# Editing a minibinder against chloramphenicol phosphotransferase

The target was a *Vibrio* chloramphenicol phosphotransferase, or possibly one domain of it.

Target sequence: MDVIVLNGASSAGKSSIVSALQQELSEHYLHIGIDSFITMMPTRVNKLGSPDTISDGFYWETQPNKTLKIQSGSYGKLVNNAYRTTVKHLLNSGLRVIVDDVMNGGAEQKAWLDVLGSHKSLFVGVMCSEDELVRRELLRENRINGSALEQARRVHIGVSYDLCVSTSENSLEECVQAIKKHITKRLRATP

Starting binder, 87 residues: MTFKELVEKLVDLDEKYLKTEDKKYLEEAKKVLEELEKLGVPKKELSSEFLDNMAYAVGLLRVHGVKIEKIVKEFVKKYDEYVKEKR

Backbone model:
């Protein structure tokens, strides 16, 4: 695989899966995710420390059910686009990449597919029960909470996966082995 | 008070703080969170919406500097026991 794209809620366990895949796959993979790009932005434009502080970067919007949905202004949209084209550049440079993403559903998957072109890609849905996502969020110190349920209900809508794994139903090791098996099966089907 | 009523009160107190900036509402919200921790997770139906509303309210206390992490860790410990009983 040239690129493996993991999609799921922020607390679904994607980074742990990426770390394990980087150690266990025979090829070397870079880890890139939207969080890396958020941290590169000027702090004054990322209003992710309190609800409903509108910004040109990223900010939280309170939903009617008291969940928080991440929103982007014009600068945030430019950064989000640059993040996808950066992955394309790494692939065109001959590097392999694992993408750790939180998609805005199928529209964002389409944006990925357009950018990735003919590169061999694998899309993995990283599932986690709503209750477990909220539990993990409760334990996150020094962070605003309330986004886990909103993400669980939105990020998978309209997304087509090559496989799904569940971090609430399976161990990290089981999720990683399922992905490795799928990669091996796919390579045998397309020598 | 029930788990649902305490969560609703917690959210209401946080919202009153946001409207008034009166720190008494943060103090009251911390006390409600302590009551939630003592009550634990009810064996009756518990929806993801109430857990998420609790998480939202906890997050607001956290970003306003209220010391609540020990309370939250004890609550999650009781929640984990509840989940084991449900299987």
């Amino acid at each position: 695989m040239d690129v493996i794209v993991l999609n799921g809620a922020s607390s679904a366990g994607k980074s742990s899966i990426v770390s394990a895949l980087q150690q266990e796959l025979s090829e070397h993979y870079l880890h890139i995710g939207i969080d890396s790009f958020i941290t590169m932005m000027p702090t004054r434009v990322n209003k992710l420390g309190s609800p409903d502080t509108i910004s040109d970067g990223f900010y939280w919007e309170t939903q009617p059910n008291k969940t928080l949905k991440i929103q982007s202004g014009s600068y945030g949209k430019l950064v989000n686009n640059a993040y996808r084209t950066t992955v394309k550049h790494l692939l065109n440079s001959g590097l392999r990449v694992i993408v750790d993403d939180v998609m805005n559903g199928g529209a964002e998957q389409k944006a990925w597919l357009d950018v990735l072109g003919s590169h061999k890609s694998l899309f993995v849905g990283v599932m986690c029960s709503e209750d477990e996502l909220v539990r993990r969020e409760l334990l996150r110190e020094n962070r605003i909470n309330g986004s886990a349920l909103e993400q669980a209900r939105r990020v998978h809508i309209g997304v087509s996966y090559d496989l799904c794994v569940s971090t609430s139903e399976n161990s990290l090791e089981e999720c990683v082995q399922a992905i490795k098996k799928h990669i091996t099966k796919r390579l045998r089907a397309t020598p | 008070m029930t788990f649902k009523e305490l969560v609703e009160k917690l959210v209401d107190l946080d919202e009153k703080y946001l409207k008034t900036e009166d720190k008494k509402y943060l103090e009251e919200a911390k006390k409600v969170l302590e009551e939630l921790e003592k009550l634990g997770v009810p064996k009756k139906e518990l929806s993801s919406e109430f857990l998420d509303n609790m998480a939202y309210a906890v997050g607001l206390l956290r970003v306003h500097g209220v010391k609540i992490e020990k309370i939250v860790k004890e609550f999650v410990k009781k929640y984990d026991e509840y989940v084991k009983e449900k299987r």

The site combined a target helix carrying Asp131, Val134, Arg135 and Leu138, the loop from Arg140 to Gly146, and a neighboring patch around Pro51 and Lys66. The binder met it with its first, third and fourth helices. All structures and binding effects here were computed, not measured.

## Round 1: Ser48→Ala + Glu49→Ala + Tyr79→Leu

The binder's Ser48 hydrogen-bonded to the target's Glu130 and Asp131, Glu49 formed a salt bridge with Arg153, and Tyr79 rested on Arg135. Predicted binding was greatly reduced, so the starting design remained the running best. The variant could not be placed reliably, perhaps because so many polar groups vanished from this charged region together.

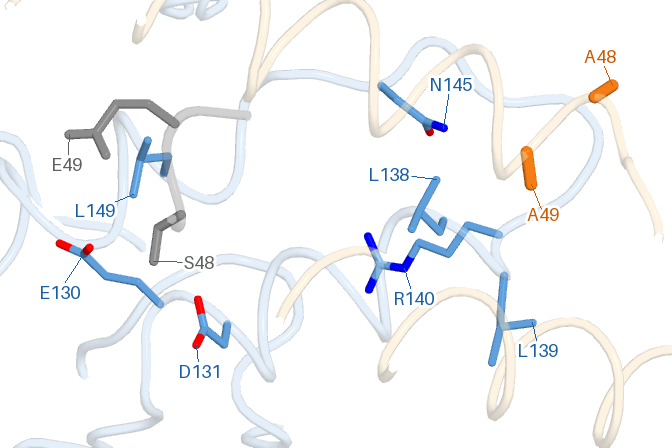
Ser48→Ala + Glu49→Ala overlaid on the earlier pose near the target's Glu130 and Asp131, with old side chains gray, new ones orange and target residues blue. Here and below, any dashes link polar atoms that lie close in one sampled model; only those that persist from model to model count as bonds in the text.

## Round 2: Thr20→Glu + Gly59→Arg + Val63→Met

Thr20 had no lasting target contact, Gly59 grazed the target's Arg143 and Asn145, and Val63 lay against Ile144. Predicted binding improved, and all three swaps were carried forward.

Arg59 hydrogen-bonded to the target backbone at Lys66 and Asn145, Met63 reached Pro51, and Glu20 stayed out of contact. The longer side chains probably helped span the site, since arginine can donate hydrogen bonds to widely spaced carbonyls. Elsewhere, the binder's Glu49 lost its salt bridge and its Asp52 ended up near the target's Asp131.

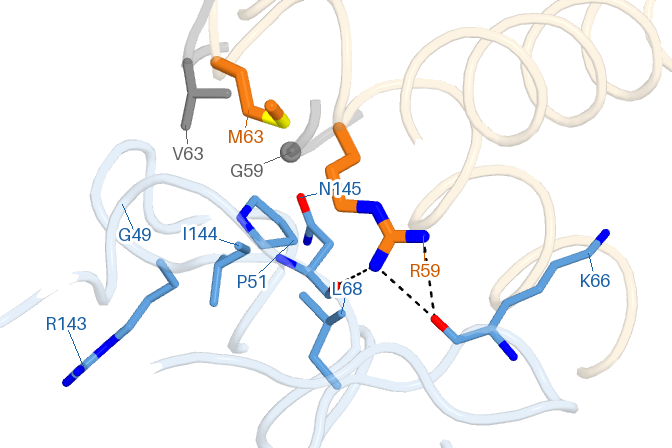
Gly59→Arg + Val63→Met with the target's Pro51, Lys66, Ile144 and Asn145.

## Round 3: Glu15→Arg + Tyr56→Gln + Arg62→Ile

Glu15 formed a salt bridge with the target's Lys66, Tyr56 leaned on that same lysine, and Arg62 hydrogen-bonded to the Leu138 backbone and touched Glu141. The result was a large predicted loss, with no dependable pose. Arg15 may have repelled Lys66, while isoleucine had no side-chain donor to offer Leu138.

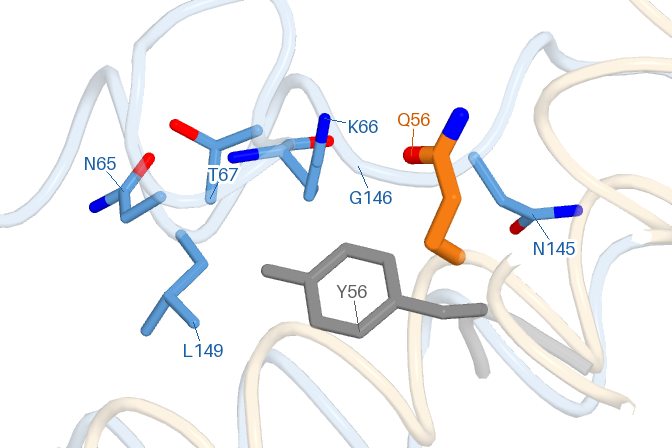
Tyr56→Gln beside the target's Asn65, Lys66 and Thr67.

## Round 4: Glu21→Lys + Leu36→Ile + Phe50→Val

None of these binder residues touched the target consistently. The swaps were predicted to strengthen binding greatly and joined the running best.

Lys21, in a binder loop, hydrogen-bonded to the backbone of the target's Pro51, and the binder's Val58 settled against Leu138. Ile36 and Val50 made no steady target contact. Lysine's amine may have secured the edge of the site, though subtle repacking within the binder could also have contributed.

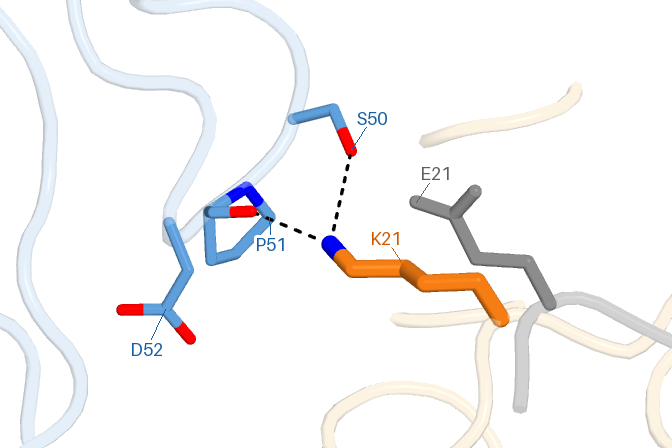
Glu21→Lys near the target's Ser50, Pro51 and Asp52.

## Round 5: Val11→Ala + Leu51→Lys + Val58→Pro

Val11 sat against the target's Lys66, Leu51 against Asp131 and Val134, and Val58 against Leu138. Predicted binding fell sharply.

Lys51 gained a salt bridge to Asp131 but left Val134, Ala11 only brushed Lys66, and Pro58 still met Leu138. The pose shifted, costing Ser48 its hydrogen bond. Lost nonpolar contact and a helix-straining proline plausibly outweighed the new charge pairing.

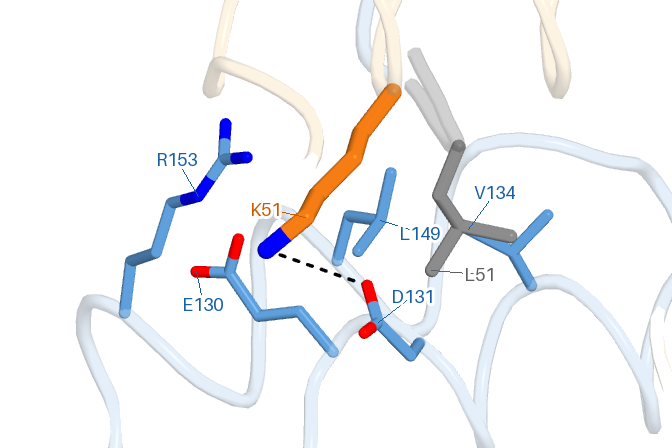
Leu51→Lys near the target's Asp131 and Val134, with the old binder overlaid on the new pose.

## Round 6: Leu51→Met + Asp52→Leu + Tyr79→Arg

All three binder residues lay near the target's Asp131: Leu51 touched it and Val134, Asp52 brought a like charge close, and Tyr79 skimmed it. This set gave a predicted gain and became the running best.

Met51 spread across the target's Asp131, Val134, Arg135 and Leu138, Leu52 covered Val134, and Arg79 formed a salt bridge with Asp131. Broader packing and trading repulsion for attraction probably helped, although their shares could not be separated.

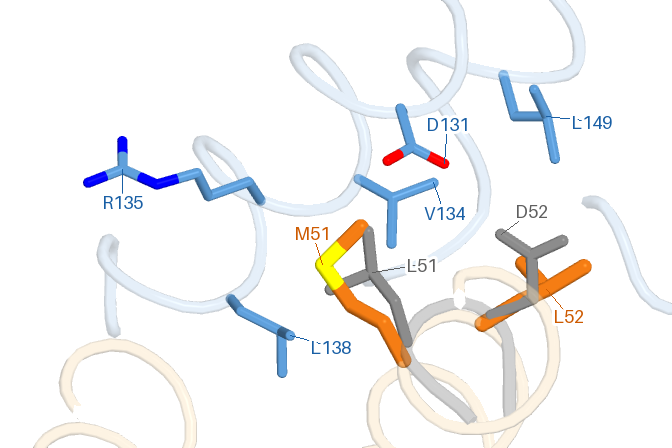
Leu51→Met + Asp52→Leu with the target's Asp131, Val134, Arg135 and Leu138.

## Round 7: Ser48→Gly + Phe75→Tyr + Val76→Gln

Ser48 hydrogen-bonded to the target's Asp131, Phe75 touched Leu138, and Val76 nestled among Arg135, Leu138 and Leu139. These swaps were predicted to diminish binding substantially.

Gly48 lost the hydrogen bond, while Tyr75 and Gln76 kept their predecessors' neighbors. Their polar groups may have been costly to bury against the target's leucines.

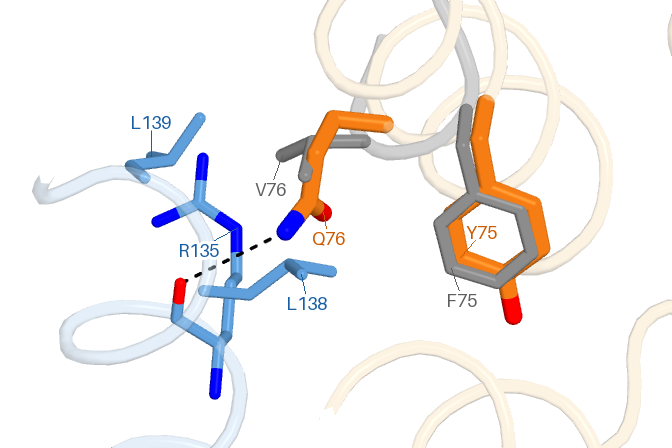
Phe75→Tyr + Val76→Gln against the target's Arg135, Leu138 and Leu139.

## Round 8: Leu18→Ile + Ala55→Gly + Val72→Thr

Leu18 rested on the target's Pro51 and Val72 on Leu138. Ala55 touched Leu138 and Asn145, with a backbone hydrogen bond to the latter. Predicted binding was essentially unchanged, and the swaps were not kept.

Ile18 preserved the proline contact, Gly55 largely lost touch, and Thr72 added a hydrogen bond to the Leu138 backbone. The binder's Arg62 also gained one to Asn145, so gains and losses may have canceled.

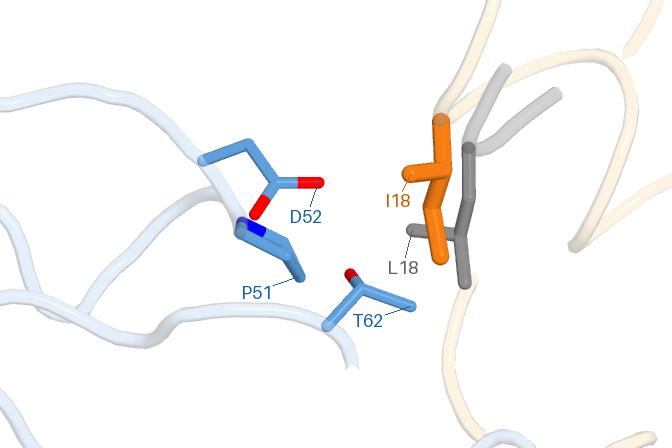
Leu18→Ile near the target's Pro51 and Thr62.

## Round 9: Ala55→Thr + Arg59→Leu + Glu69→Val

Ala55 fitted against the target's Leu138 and Asn145, Arg59 bridged the Lys66 and Asn145 backbones, and Glu69 sat by the like-charged Glu141. A large predicted loss followed, and no convincing complex emerged. Leucine could not reproduce the bridge, and threonine may have crowded position 55, masking any benefit from removing Glu69's charge.

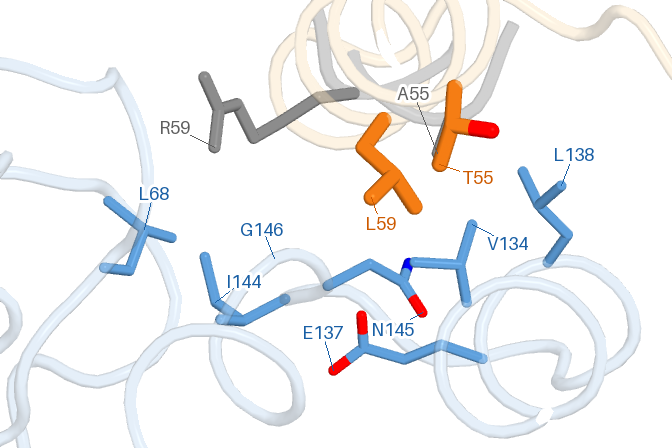
Ala55→Thr + Arg59→Leu near the target's Leu138, Ile144 and Asn145.

## Round 10: Glu15→Lys + Val58→Arg + Arg79→Ala

Glu15 lay along the target's Lys66, Val58 now only skimmed Leu138 and Asn145, and Arg79 paired with Asp131. Predicted binding was much reduced, and the binder's position became uncertain. Possible causes included the lost salt bridge, a positive charge facing Lys66, and too little room for Arg58.

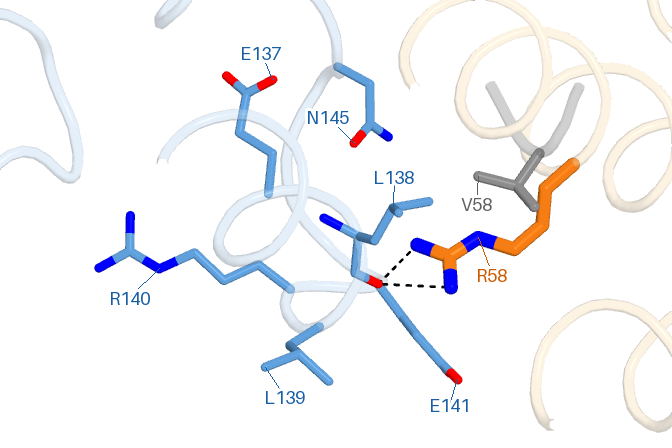
Val58→Arg near the target's Glu137, Leu138 and Asn145.

## Round 11: Met54→Leu + Arg62→Ile + Asp80→Asn

Met54 grazed the target's Leu138, Arg62 hydrogen-bonded to the Glu137 and Leu138 backbones, and Asp80 formed a salt bridge with Arg135. The combination was predicted to weaken binding considerably.

Leu54 remained marginal, while Ile62 and Asn80 only brushed Glu141 and Arg135, respectively. Giving up polar anchors on both the third and fourth helices was the likely cost.

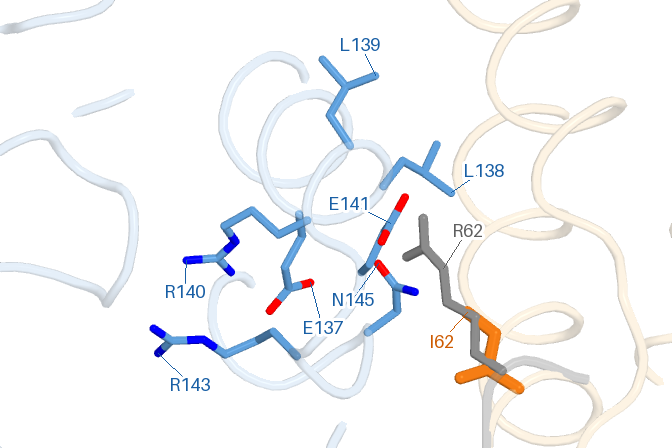
Arg62→Ile beside the target's Glu137, Leu138 and Glu141.

## Round 12: Leu18→Val + Tyr56→Leu + Arg59→Leu

Leu18 met the target's Pro51, Tyr56 met Lys66, and Arg59 held the backbone at Lys66 and Asn145. Predicted binding dropped steeply, with no trustworthy pose to inspect. Each replacement had less reach, which may have loosened the hold on this side of the site.

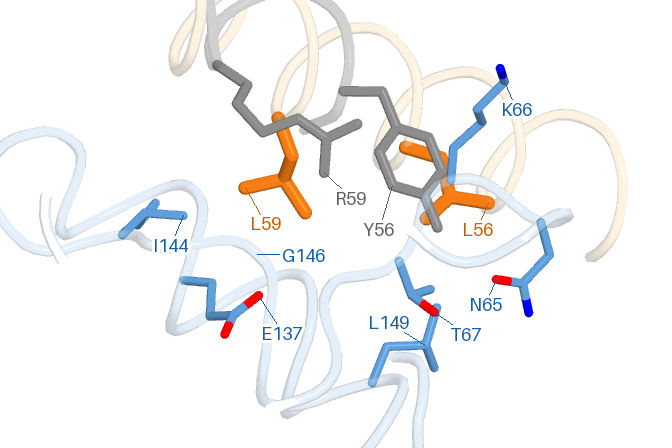
Tyr56→Leu + Arg59→Leu near the target's Lys66, Thr67 and Ile144.

## Round 13: Met54→Tyr + Tyr56→Phe + Arg62→Met

Met54 made glancing contact with the target's Leu138, Tyr56 flanked Lys66, and Arg62 engaged the Glu137 and Leu138 backbones. Here the predicted loss was large, and the placement unresolved. Methionine offered length without arginine's hydrogen bond donors, though the bulk of Tyr54 or the missing hydroxyl at 56 could also have mattered.

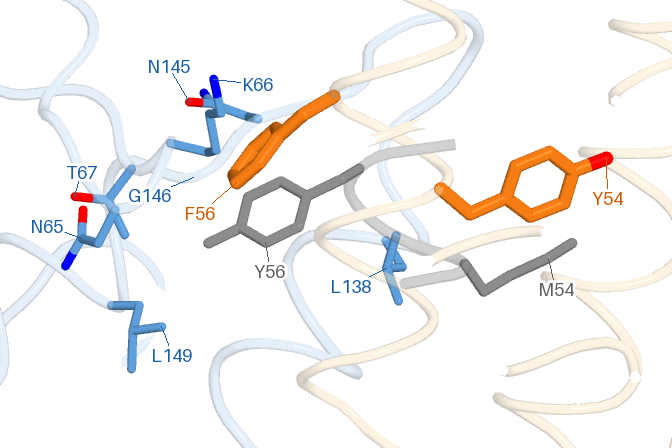
Met54→Tyr + Tyr56→Phe near the target's Lys66, Leu138 and Asn145.

## Round 14: Glu15→Lys + Leu18→Phe + Arg79→Lys

Glu15 contacted the target's Lys66, Leu18 covered Pro51, and Arg79 was salt-bridged to Asp131. Together the swaps were predicted to diminish binding greatly.

Phe18 stayed on Pro51, but Lys15 scarcely reached Lys66 and Lys79 lost steady target contact. Charge repulsion may have acted at 15, while at 79 lysine apparently lacked arginine's reach or geometry.

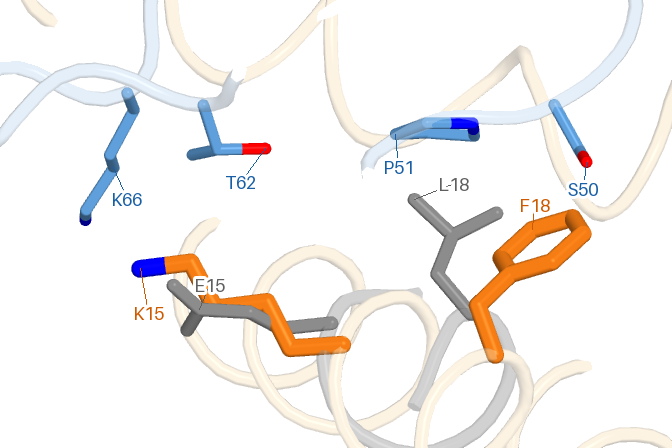
Glu15→Lys + Leu18→Phe near the target's Pro51 and Lys66, with the old binder overlaid on the new pose.

## Round 15: Arg59→His + Arg62→His + Glu69→Ala

Both binder arginines hydrogen-bonded to the target backbone, and Glu69 bordered the target's Glu141. Predicted binding was far weaker, and the model settled on no clear pose. Histidine can donate hydrogen bonds, but was probably too short to stand in for arginine here.

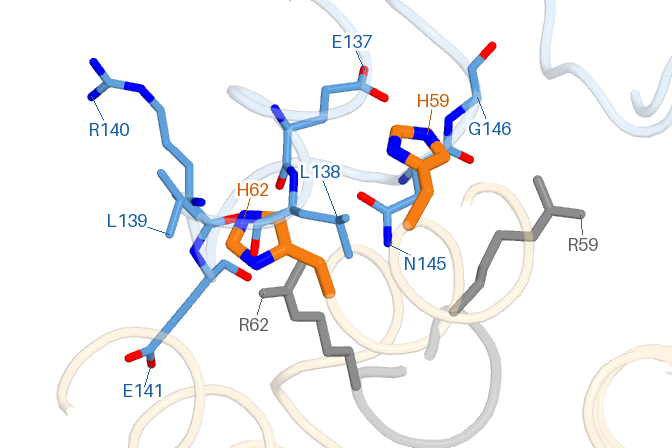
Arg59→His + Arg62→His overlaid on the earlier pose near the target's Glu137, Leu138 and Asn145.

## The best design

The round 6 design finished best, carrying the swaps from rounds 2, 4 and 6. Its predicted binding was greatly improved over the start, and its interface was modeled with confidence.

Final sequence: MTFKELVEKLVDLDEKYLKEKDKKYLEEAKKVLEEIEKLGVPKKELSSEVMLNMAYAVRLLRMHGVKIEKIVKEFVKKRDEYVKEKR

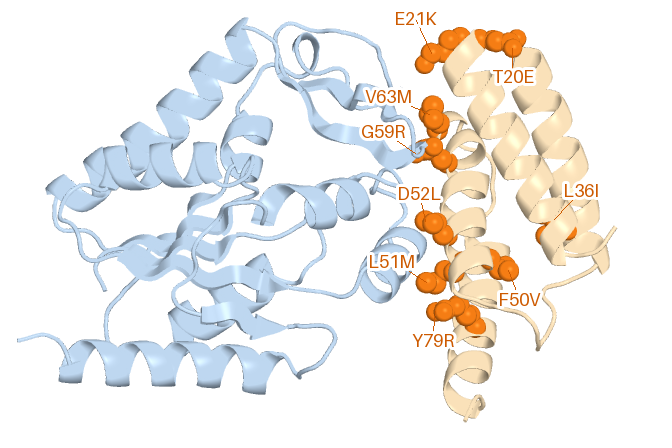
The final complex, with the target pale blue, the binder pale orange and side chains that differ from the start as orange spheres.

## What this target wants from a binder

Because swaps came in groups, each position's role is an inference. The predictions favor nonpolar cover over the target's Val134, Leu138 and Leu139, supplied by the binder's Met51, Leu52, Val72, Phe75 and Val76, with a small residue at 55. Around that patch they favor complementary polar partners: Ser48 and Arg79 for the target's Asp131, and Asp80 for its Arg135.

They also favor long donors that reach the target backbone, namely Arg59 to Lys66 and Asn145, Arg62 to Glu137 and Leu138, and Lys21 to Pro51. The binder's Leu18 and Met63 suit the target's Pro51, while Val11, Glu15 and Tyr56 flank its Lys66.

The predictions argue against replacing the arginines at binder positions 59, 62 and 79, or putting a positive charge at 15, an acid at 52, proline or arginine at 58, or polar groups at 75 and 76 together.